The target is a segment of secoisolariciresinol dehydrogenase, an enzyme of lignan biosynthesis in flowering plants. The site is a β-strand flanked by helices and loops, and the binder is a 79-residue miniprotein.

Target sequence: MCCAVDFTVEKFGTLDIFVNNAGIAEGPSPDIRNVELSEFEKVFAVNVKGTFIGMKHAARIMIPQTKGSIVSVSSVASALGGLAPHGYTGSKYAIVGLTKNVAAELGLHGIRVNCVSPYAVATPLALAHLPEEERTEDAWVGFRAFAARNANLQGVELTSNDVADAVVYLSSDEARYISGVNLMVDGGFTSVNHLFRVFR

Starting binder: GERYLRIPIVTDDPDLLRDLLRNLFRLRDRVAAAGDFFDQFEILIAKQSEDGYNALLVRSRPDETGIFEVEVRNKNARH

Here is the predicted structure of the unmutated complex.
Amino acid sequence: MCCAVDFTVEKFGTLDIFVNNAGIAEGPSPDIRNVELSEFEKVFAVNVKGTFIGMKHAARIMIPQTKGSIVSVSSVASALGGLAPHGYTGSKYAIVGLTKNVAAELGLHGIRVNCVSPYAVATPLALAHLPEEERTEDAWVGFRAFAARNANLQGVELTSNDVADAVVYLSSDEARYISGVNLMVDGGFTSVNHLFRVFR
Amino acid sequence: GERYLRIPIVTDDPDLLRDLLRNLFRLRDRVAAAGDFFDQFEILIAKQSEDGYNALLVRSRPDETGIFEVEVRNKNARH
């Protein structure tokens, strides 16, 4: 990461937006006593340490510039338990904590720091727990059906364009006074609960 | 070894940043090799002018490095 930010500035003269997009999830473990610590550590190395390294090196360039926007991709698993494995969930909460605390420091320098937390999007990460031979068209259809069935906002499928648009907004001058926020891109999924069947 | 790949994008979308980020995030939607490709990259963006952006896609895995340059320009912009 260090060489990449220096190359950006050398080649283009500035770094304006840094998006922490990379992430992994571990396979499910239905019994916490059997969780492989090496898998837990790998998830944290990519999702937490990787995000912080991105923030650190972006800040190194952006602080002297007195401008910039850092946006990290988290998940609805940053706001609710029971949606993902333990390592992934812990790591996505940690991104929110880092976002807020780095925003507190970088605000002094006119740099904004935010994250987006999407609901289910049909990406390779969504099926990463399956062996490659099981990542069939039927598996994708099943995932999309499951996501649609459990969504709060009905009749609209969340796509990568919707997540990208949230990142665009947070990176733009239209969001010039928004920093330290976890923006849910989830159609209300984390804001409501239908278990009591008041409306459904 | 290390790879450097430059991908120019010319668009008529008046919001060049939106076009850039939508294209990058749509590559994540693909089940094929390209989807795995972008899940592993951080995105560094430099605003060059009102008519252009440059982005670097940098692999974030501890043991792998790769850099891909993406440039987006307005179709009607002067060079």

All structures and binding outcomes here are computed predictions, untested by experiment.

At the start, the binder's second strand pairs with the target strand running from Asp16 to Asn20. On one side, the binder's sheet covers the target helix bearing Phe7, Thr8 and Phe12. On the other, its first helix lies against the target helix spanning Ser160 to Ser171. Each step makes one or more swaps in the best design so far and is judged against it.

Step 1 examines Phe25Arg/Glu69Lys. Predicted binding is greatly diminished, and both swaps are dropped. Binder Phe25 had rested against target Ser160, Val163 and Ala164, and binder Glu69 against target Phe12. The variant cannot be placed reliably on the target. Pushing a charge into the mostly nonpolar patch under position 25 is a plausible cause, though the charge reversal at 69 may contribute.

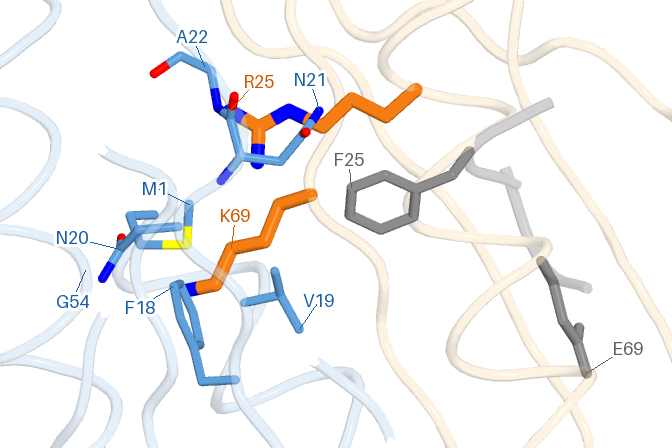
Phe25Arg/Glu69Lys laid onto the earlier pose near target Phe18 to Ala22, with old side chains gray, new ones orange and target residues blue. Each close-up shows one of several predicted models, with close polar atoms joined by dashes; the text goes by what most predictions agree on, which may be fewer bonds.

Step 2, Arg22Thr, likely gives a looser binder and is set aside. The arginine reaches from the binder's helix to lie against target Asn161 and form a salt bridge with Asp165. Short, neutral threonine only grazes them, and binder Arg26 also loses its hydrogen bond to Asn161. Both reach and charge seem useful here.

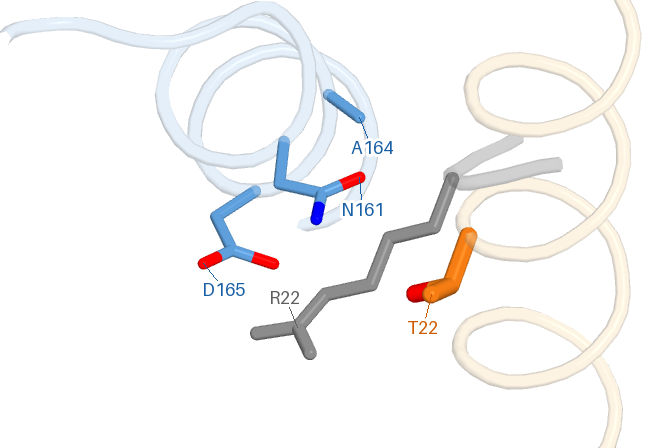
Arg22Thr beside target Asn161, Ala164 and Asp165.

Step 3 is Glu42Gln/Ala46Ser/Asn54Ser, and predicted binding improves. On the pairing strand, Gln42 keeps the hydrogen bonds to the backbone of target Asn21 and Ala22 and adds one to Asn20. Ser46 stays against target Phe12 and now hydrogen bonds to Thr14, while Ser54, on the third strand, touches Phe12 as asparagine did. The added hydrogen bonds may explain the gain, but no swap can be singled out. All three carry forward.

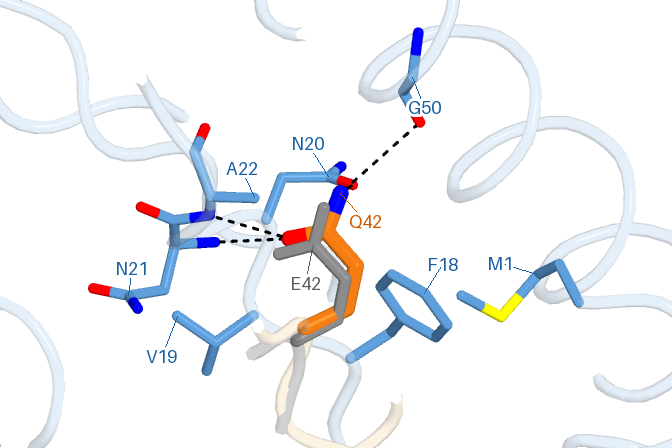
Glu42Gln among target Met1, Phe18, Asn20, Asn21 and Ala22.

In step 4, Ile7Val/Phe41Ile seems to favor complex formation in the model, and both swaps are kept. Binder position 7 has no lasting target contact in either form. At position 41, backbone pairing shifts from target Ala22 to Asn21. Binder Phe38 and Asp39 lose backbone hydrogen bonds, while Leu44 gains packing against the target helix around Ala4. Isoleucine suits β-strands, so the pairing strand may simply settle better.

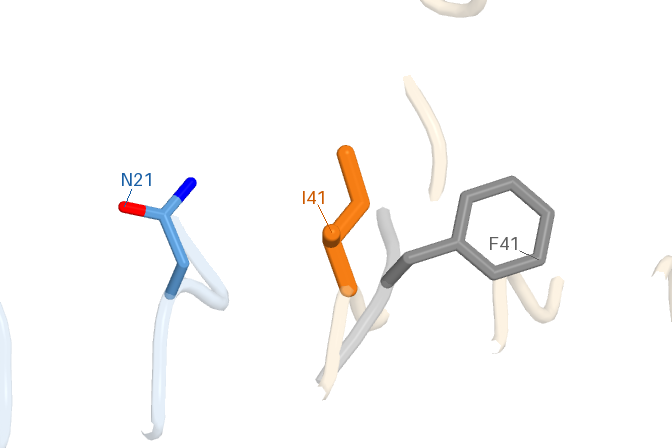
Phe41Ile next to target Asn21.

Step 5, Arg22Glu/Phe37Arg/Ser60Thr, is predicted to impair binding severely and is discarded. No dependable bound arrangement emerges. Glu22 puts a negative charge where arginine paired with target Asp165, and Arg37 replaces a loop ring that leaned on target Pro124. Either could be costly. Binder Ser60 had no regular contact to lose.

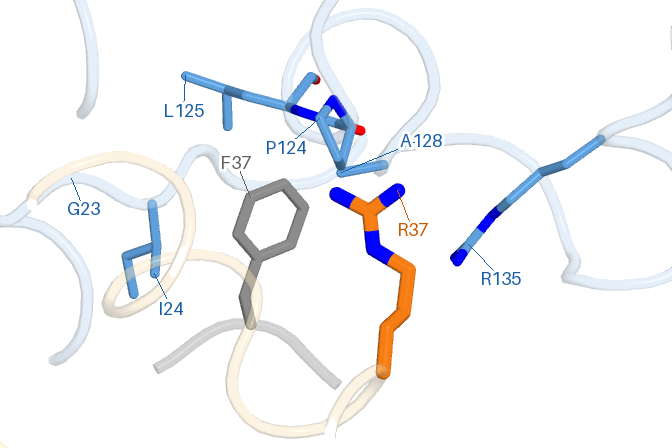
Phe37Arg laid onto the earlier pose near target Ile24, Pro124 and Arg135.

Step 6 tests Arg18Ala. Predicted binding is essentially unaffected, so Arg18 stays. On the binder's helix, arginine touches target Asp165 and Val168, whereas alanine reaches only Val168. The long side chain appears more dispensable here than at position 22, one turn away.

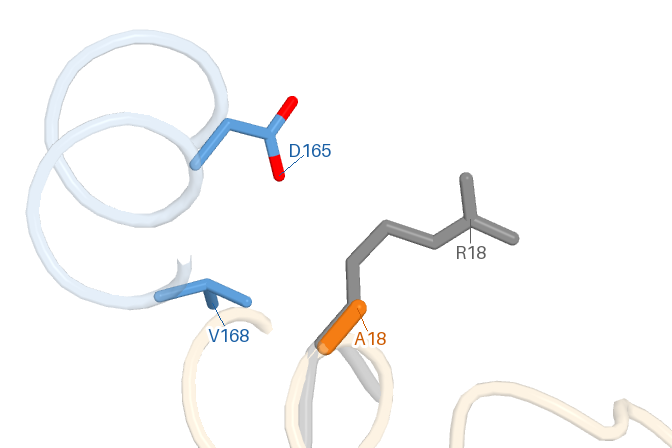
Arg18Ala facing target Asp165 and Val168.

With Ser46Arg/Val58Trp in step 7, the binder is expected to be far looser, and neither swap is kept. Arg46 holds on to target Phe12 but loses serine's hydrogen bonds to Thr14, and binder Gln48 loses its bond to the Phe12 backbone. Trp58 meets target Ala4 just as valine did. Lost hydrogen bonds and extra bulk on the sheet could both be responsible.

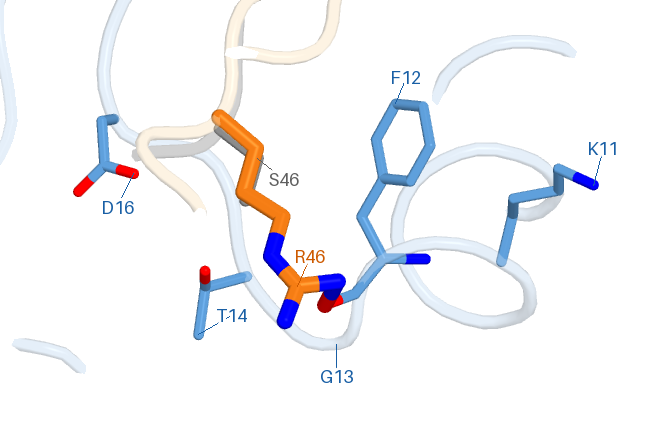
Ser46Arg near target Lys11, Phe12, Thr14 and Asp16.

Step 8 is Ala32Ile, and modelled binding remains about the same. Either side chain at this helix position rests on target Pro124, so the larger one finds no new partner. Alanine is retained.

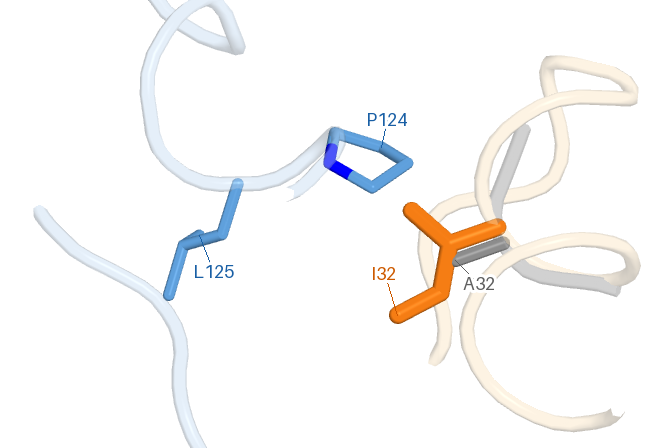
Ala32Ile beside target Pro124 and Leu125.

In step 9, Arg18Gln/Ala55Ser/Leu56Ile is computed to strongly disfavor complex formation and is rejected. The model finds no convincing placement for it. Binder Leu56 had nestled against target Phe7, Thr8 and Phe12, while Ala55 only brushed Phe12. Since position 18 tolerated alanine, suspicion falls on the third strand, where isoleucine's branch close to the backbone may fit poorly, but the swaps are not tested separately.

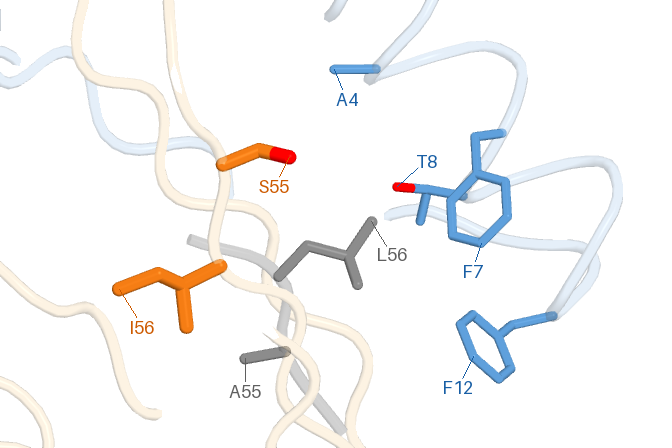
Leu56Ile/Ala55Ser with target Ala4, Phe7, Thr8 and Phe12.

Step 10, Tyr4Arg/Leu17Val, probably weakens binding a great deal, by the prediction, and is dropped. Arg4 on the first strand still lies against target Phe7. On the binder's helix, Val17 keeps target Val168 but no longer reaches target Ile17. Shortening the leucine may leave a hydrophobic gap, and arginine may be a poorer partner than tyrosine for the Phe7 ring.

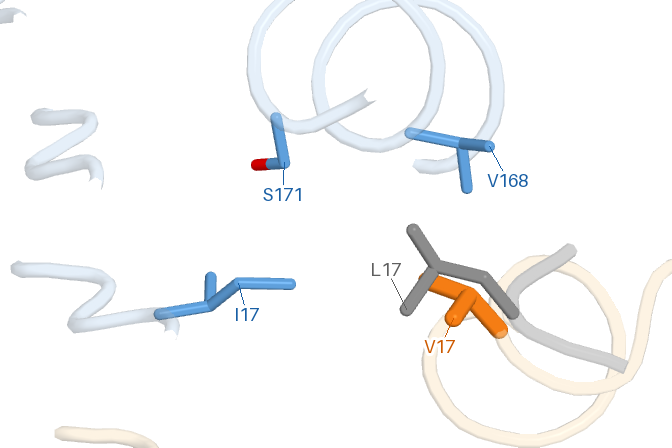
Leu17Val near target Ile17, Val168 and Ser171.

Step 11 looks at Asp19Val. Predicted binding is enhanced, and the swap joins the best design so far. Neither residue at this helix position makes sustained contact with the target, and elsewhere a few contacts are lost, including binder Glu69 with target Lys11. The contacts do not explain this gain.

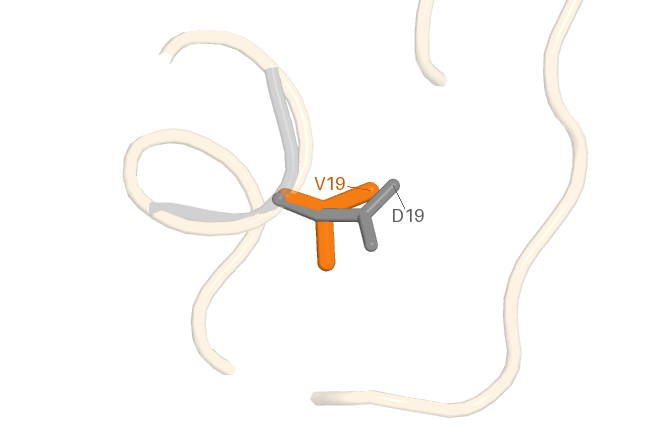
Asp19Val, with no target residue close enough to draw.

Step 12, Asp12Glu/Asp36His/Arg59Gln, is expected to give a tighter binder, and all three swaps carry forward. Positions 12 and 36 sit in binder loops and 59 on the third strand, and none engages the target consistently before or after. Binder Glu69 regains target Lys11, while binder Arg28 loses a hydrogen bond to target Asn21. Any benefit looks indirect.

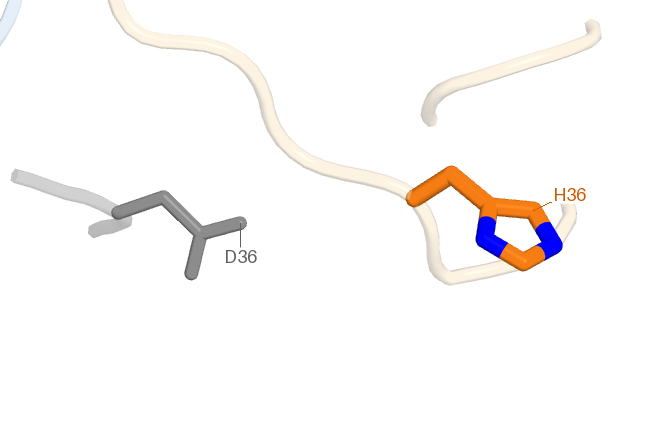
Asp36His, with the old binder laid onto the new pose and no target residue near enough to show.

Step 13 is Lys47Tyr/Gln48Phe, and predicted binding deteriorates sharply, so the pair is discarded. At the end of the pairing strand, Lys47 had bonded through its backbone to target Asp16, and Gln48 through its side chain to the backbone of target Phe12. The variant has no trustworthy position on the target. Phenylalanine cannot supply glutamine's hydrogen bond, and two rings may be ill suited to this polar corner.

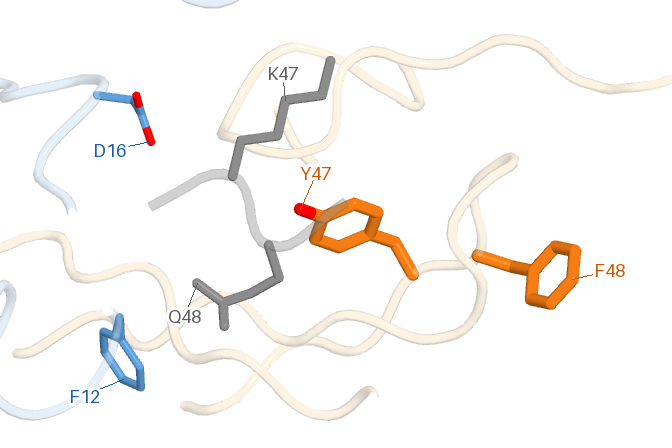
Gln48Phe/Lys47Tyr laid onto the earlier pose beside target Phe12 and Asp16.

In step 14, Ile45Phe seems to strongly disfavor the modelled complex, and isoleucine stays. Phe45 preserves the backbone pairing with target Asp16 and Ile17 and still presses against Ile17, so no lost contact accounts for the drop. The ring may be too large or too flat for the space that isoleucine fills.

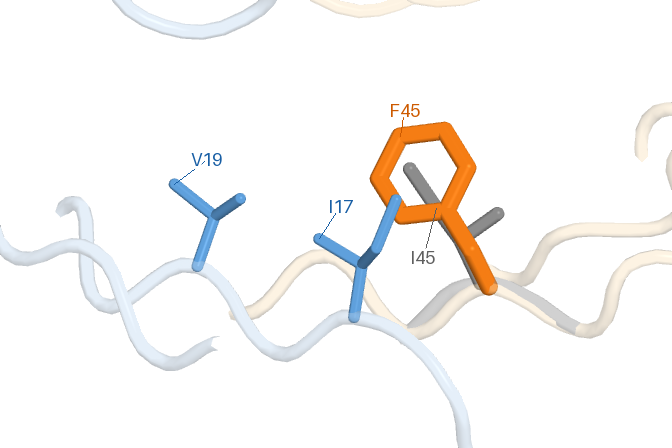
Ile45Phe against target Ile17 and Val19.

Step 15, Asp39Glu/Gln42Glu/Leu44Phe, makes little difference to predicted binding and is not adopted. The longer Glu39 adds contact with target Ile24 and a salt bridge to target Lys42. Binder Glu42 keeps target Phe18 but loses Met1, and Phe44 occupies leucine's pocket among target Ala4, Val5, Thr8, Leu15 and Phe18. Gains and losses may cancel, or each may be small.

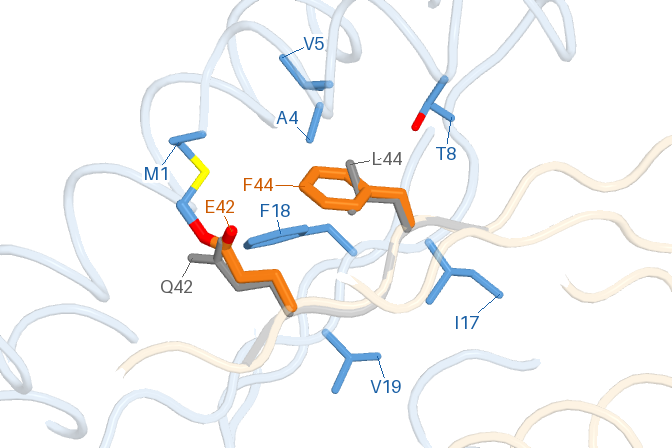
Leu44Phe/Gln42Glu among target Met1, Ala4, Val5, Thr8 and Phe18.

Step 16 examines Phe25Arg/Ala55Val/Leu56Tyr. Computed binding is much diminished, and the swaps are dropped. Arg25 gives up phenylalanine's packing with target Val163 and Ala164, and binder Arg28 and Asp29 both lose hydrogen bonds to target Ser160. On the sheet, Val55 makes no lasting contact, while Tyr56 adds target Ala4 and Thr8. As in step 1, arginine at 25 is a likely culprit, though again it does not come alone.

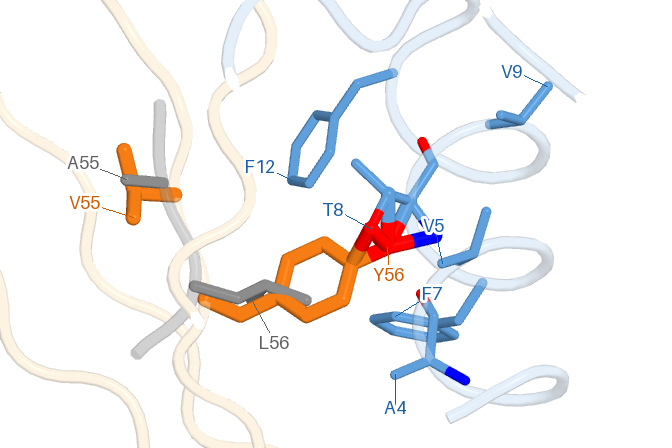
Leu56Tyr/Ala55Val beside target Ala4, Phe7, Thr8 and Phe12.

Step 17, Arg26Met/Gln42Trp/Leu44His, is predicted to bind on par with the best design so far and is not kept. Met26 loses only a glancing contact with target Asn161. Trp42 lies against target Phe18, Asn20 and Ile53 and hydrogen bonds to Asn20, while His44 retains all of leucine's neighbors. These two strand positions appear to have room for rings.

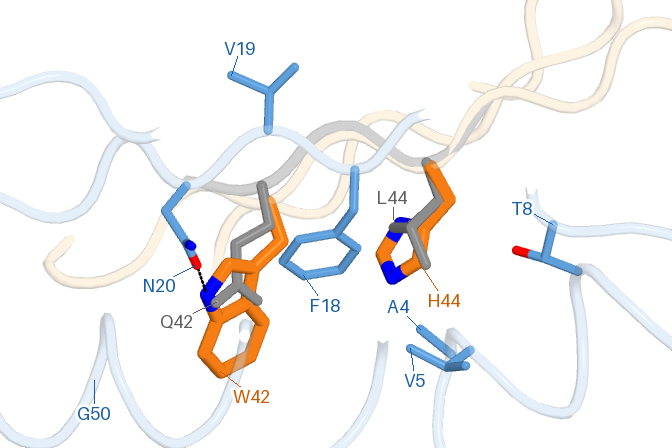
Leu44His/Gln42Trp among target Val5, Thr8, Phe18 and Asn20.

The best design overall is the one from step 12, which is predicted to bind far better than the start, with a confidently modelled interface. It carries Ile7Val/Asp12Glu/Asp19Val/Asp36His/Phe41Ile/Glu42Gln/Ala46Ser/Asn54Ser/Arg59Gln.

Final binder: GERYLRVPIVTEDPDLLRVLLRNLFRLRDRVAAAGHFFDQIQILISKQSEDGYSALLVQSRPDETGIFEVEVRNKNARH

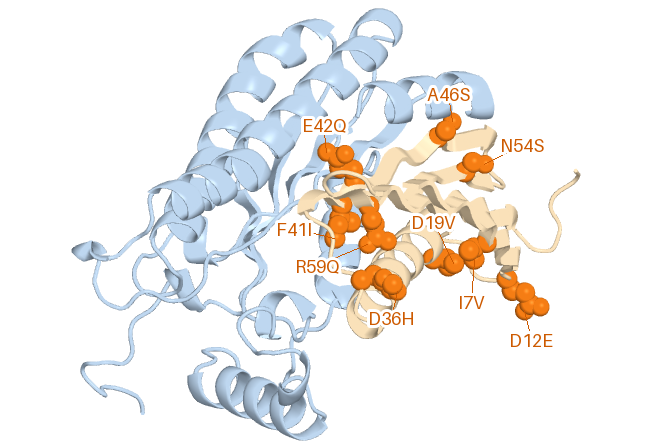
The whole final complex, with the target pale blue, the binder pale orange and side chains that differ from the start as orange spheres.

Against this target, the predictions favor a binder strand that pairs along target Asp16 to Gly23, with isoleucines at binder positions 41, 43 and 45. Phenylalanine at 45 is strongly disfavored, whereas 42 and 44 accept varied side chains, including rings. Near target Phe12 and Thr14, the favored designs offer hydrogen bonds from a small Ser46 and from Gln48, and keep Leu56 against target Phe7 and Phe12. Variants that include bulky replacements at 46 to 48, or changes at 55 and 56, fare badly.

On the binder's helix, the predictions favor hydrophobic Leu17, Leu21 and Phe25 over target Ile17, Val163, Ala164, Val167 and Val168, with a long, positive Arg22 to meet target Asp165. Alanine at 18 and isoleucine at 32 are tolerated. A short neutral residue at 22 is best avoided, and the combined swaps also caution against an acid there, a charge at 25 or a smaller side chain at 17. With those anchors in place, positions outside the interface are worth exploring, since valine at 19 improves predicted binding without any steady contact of its own.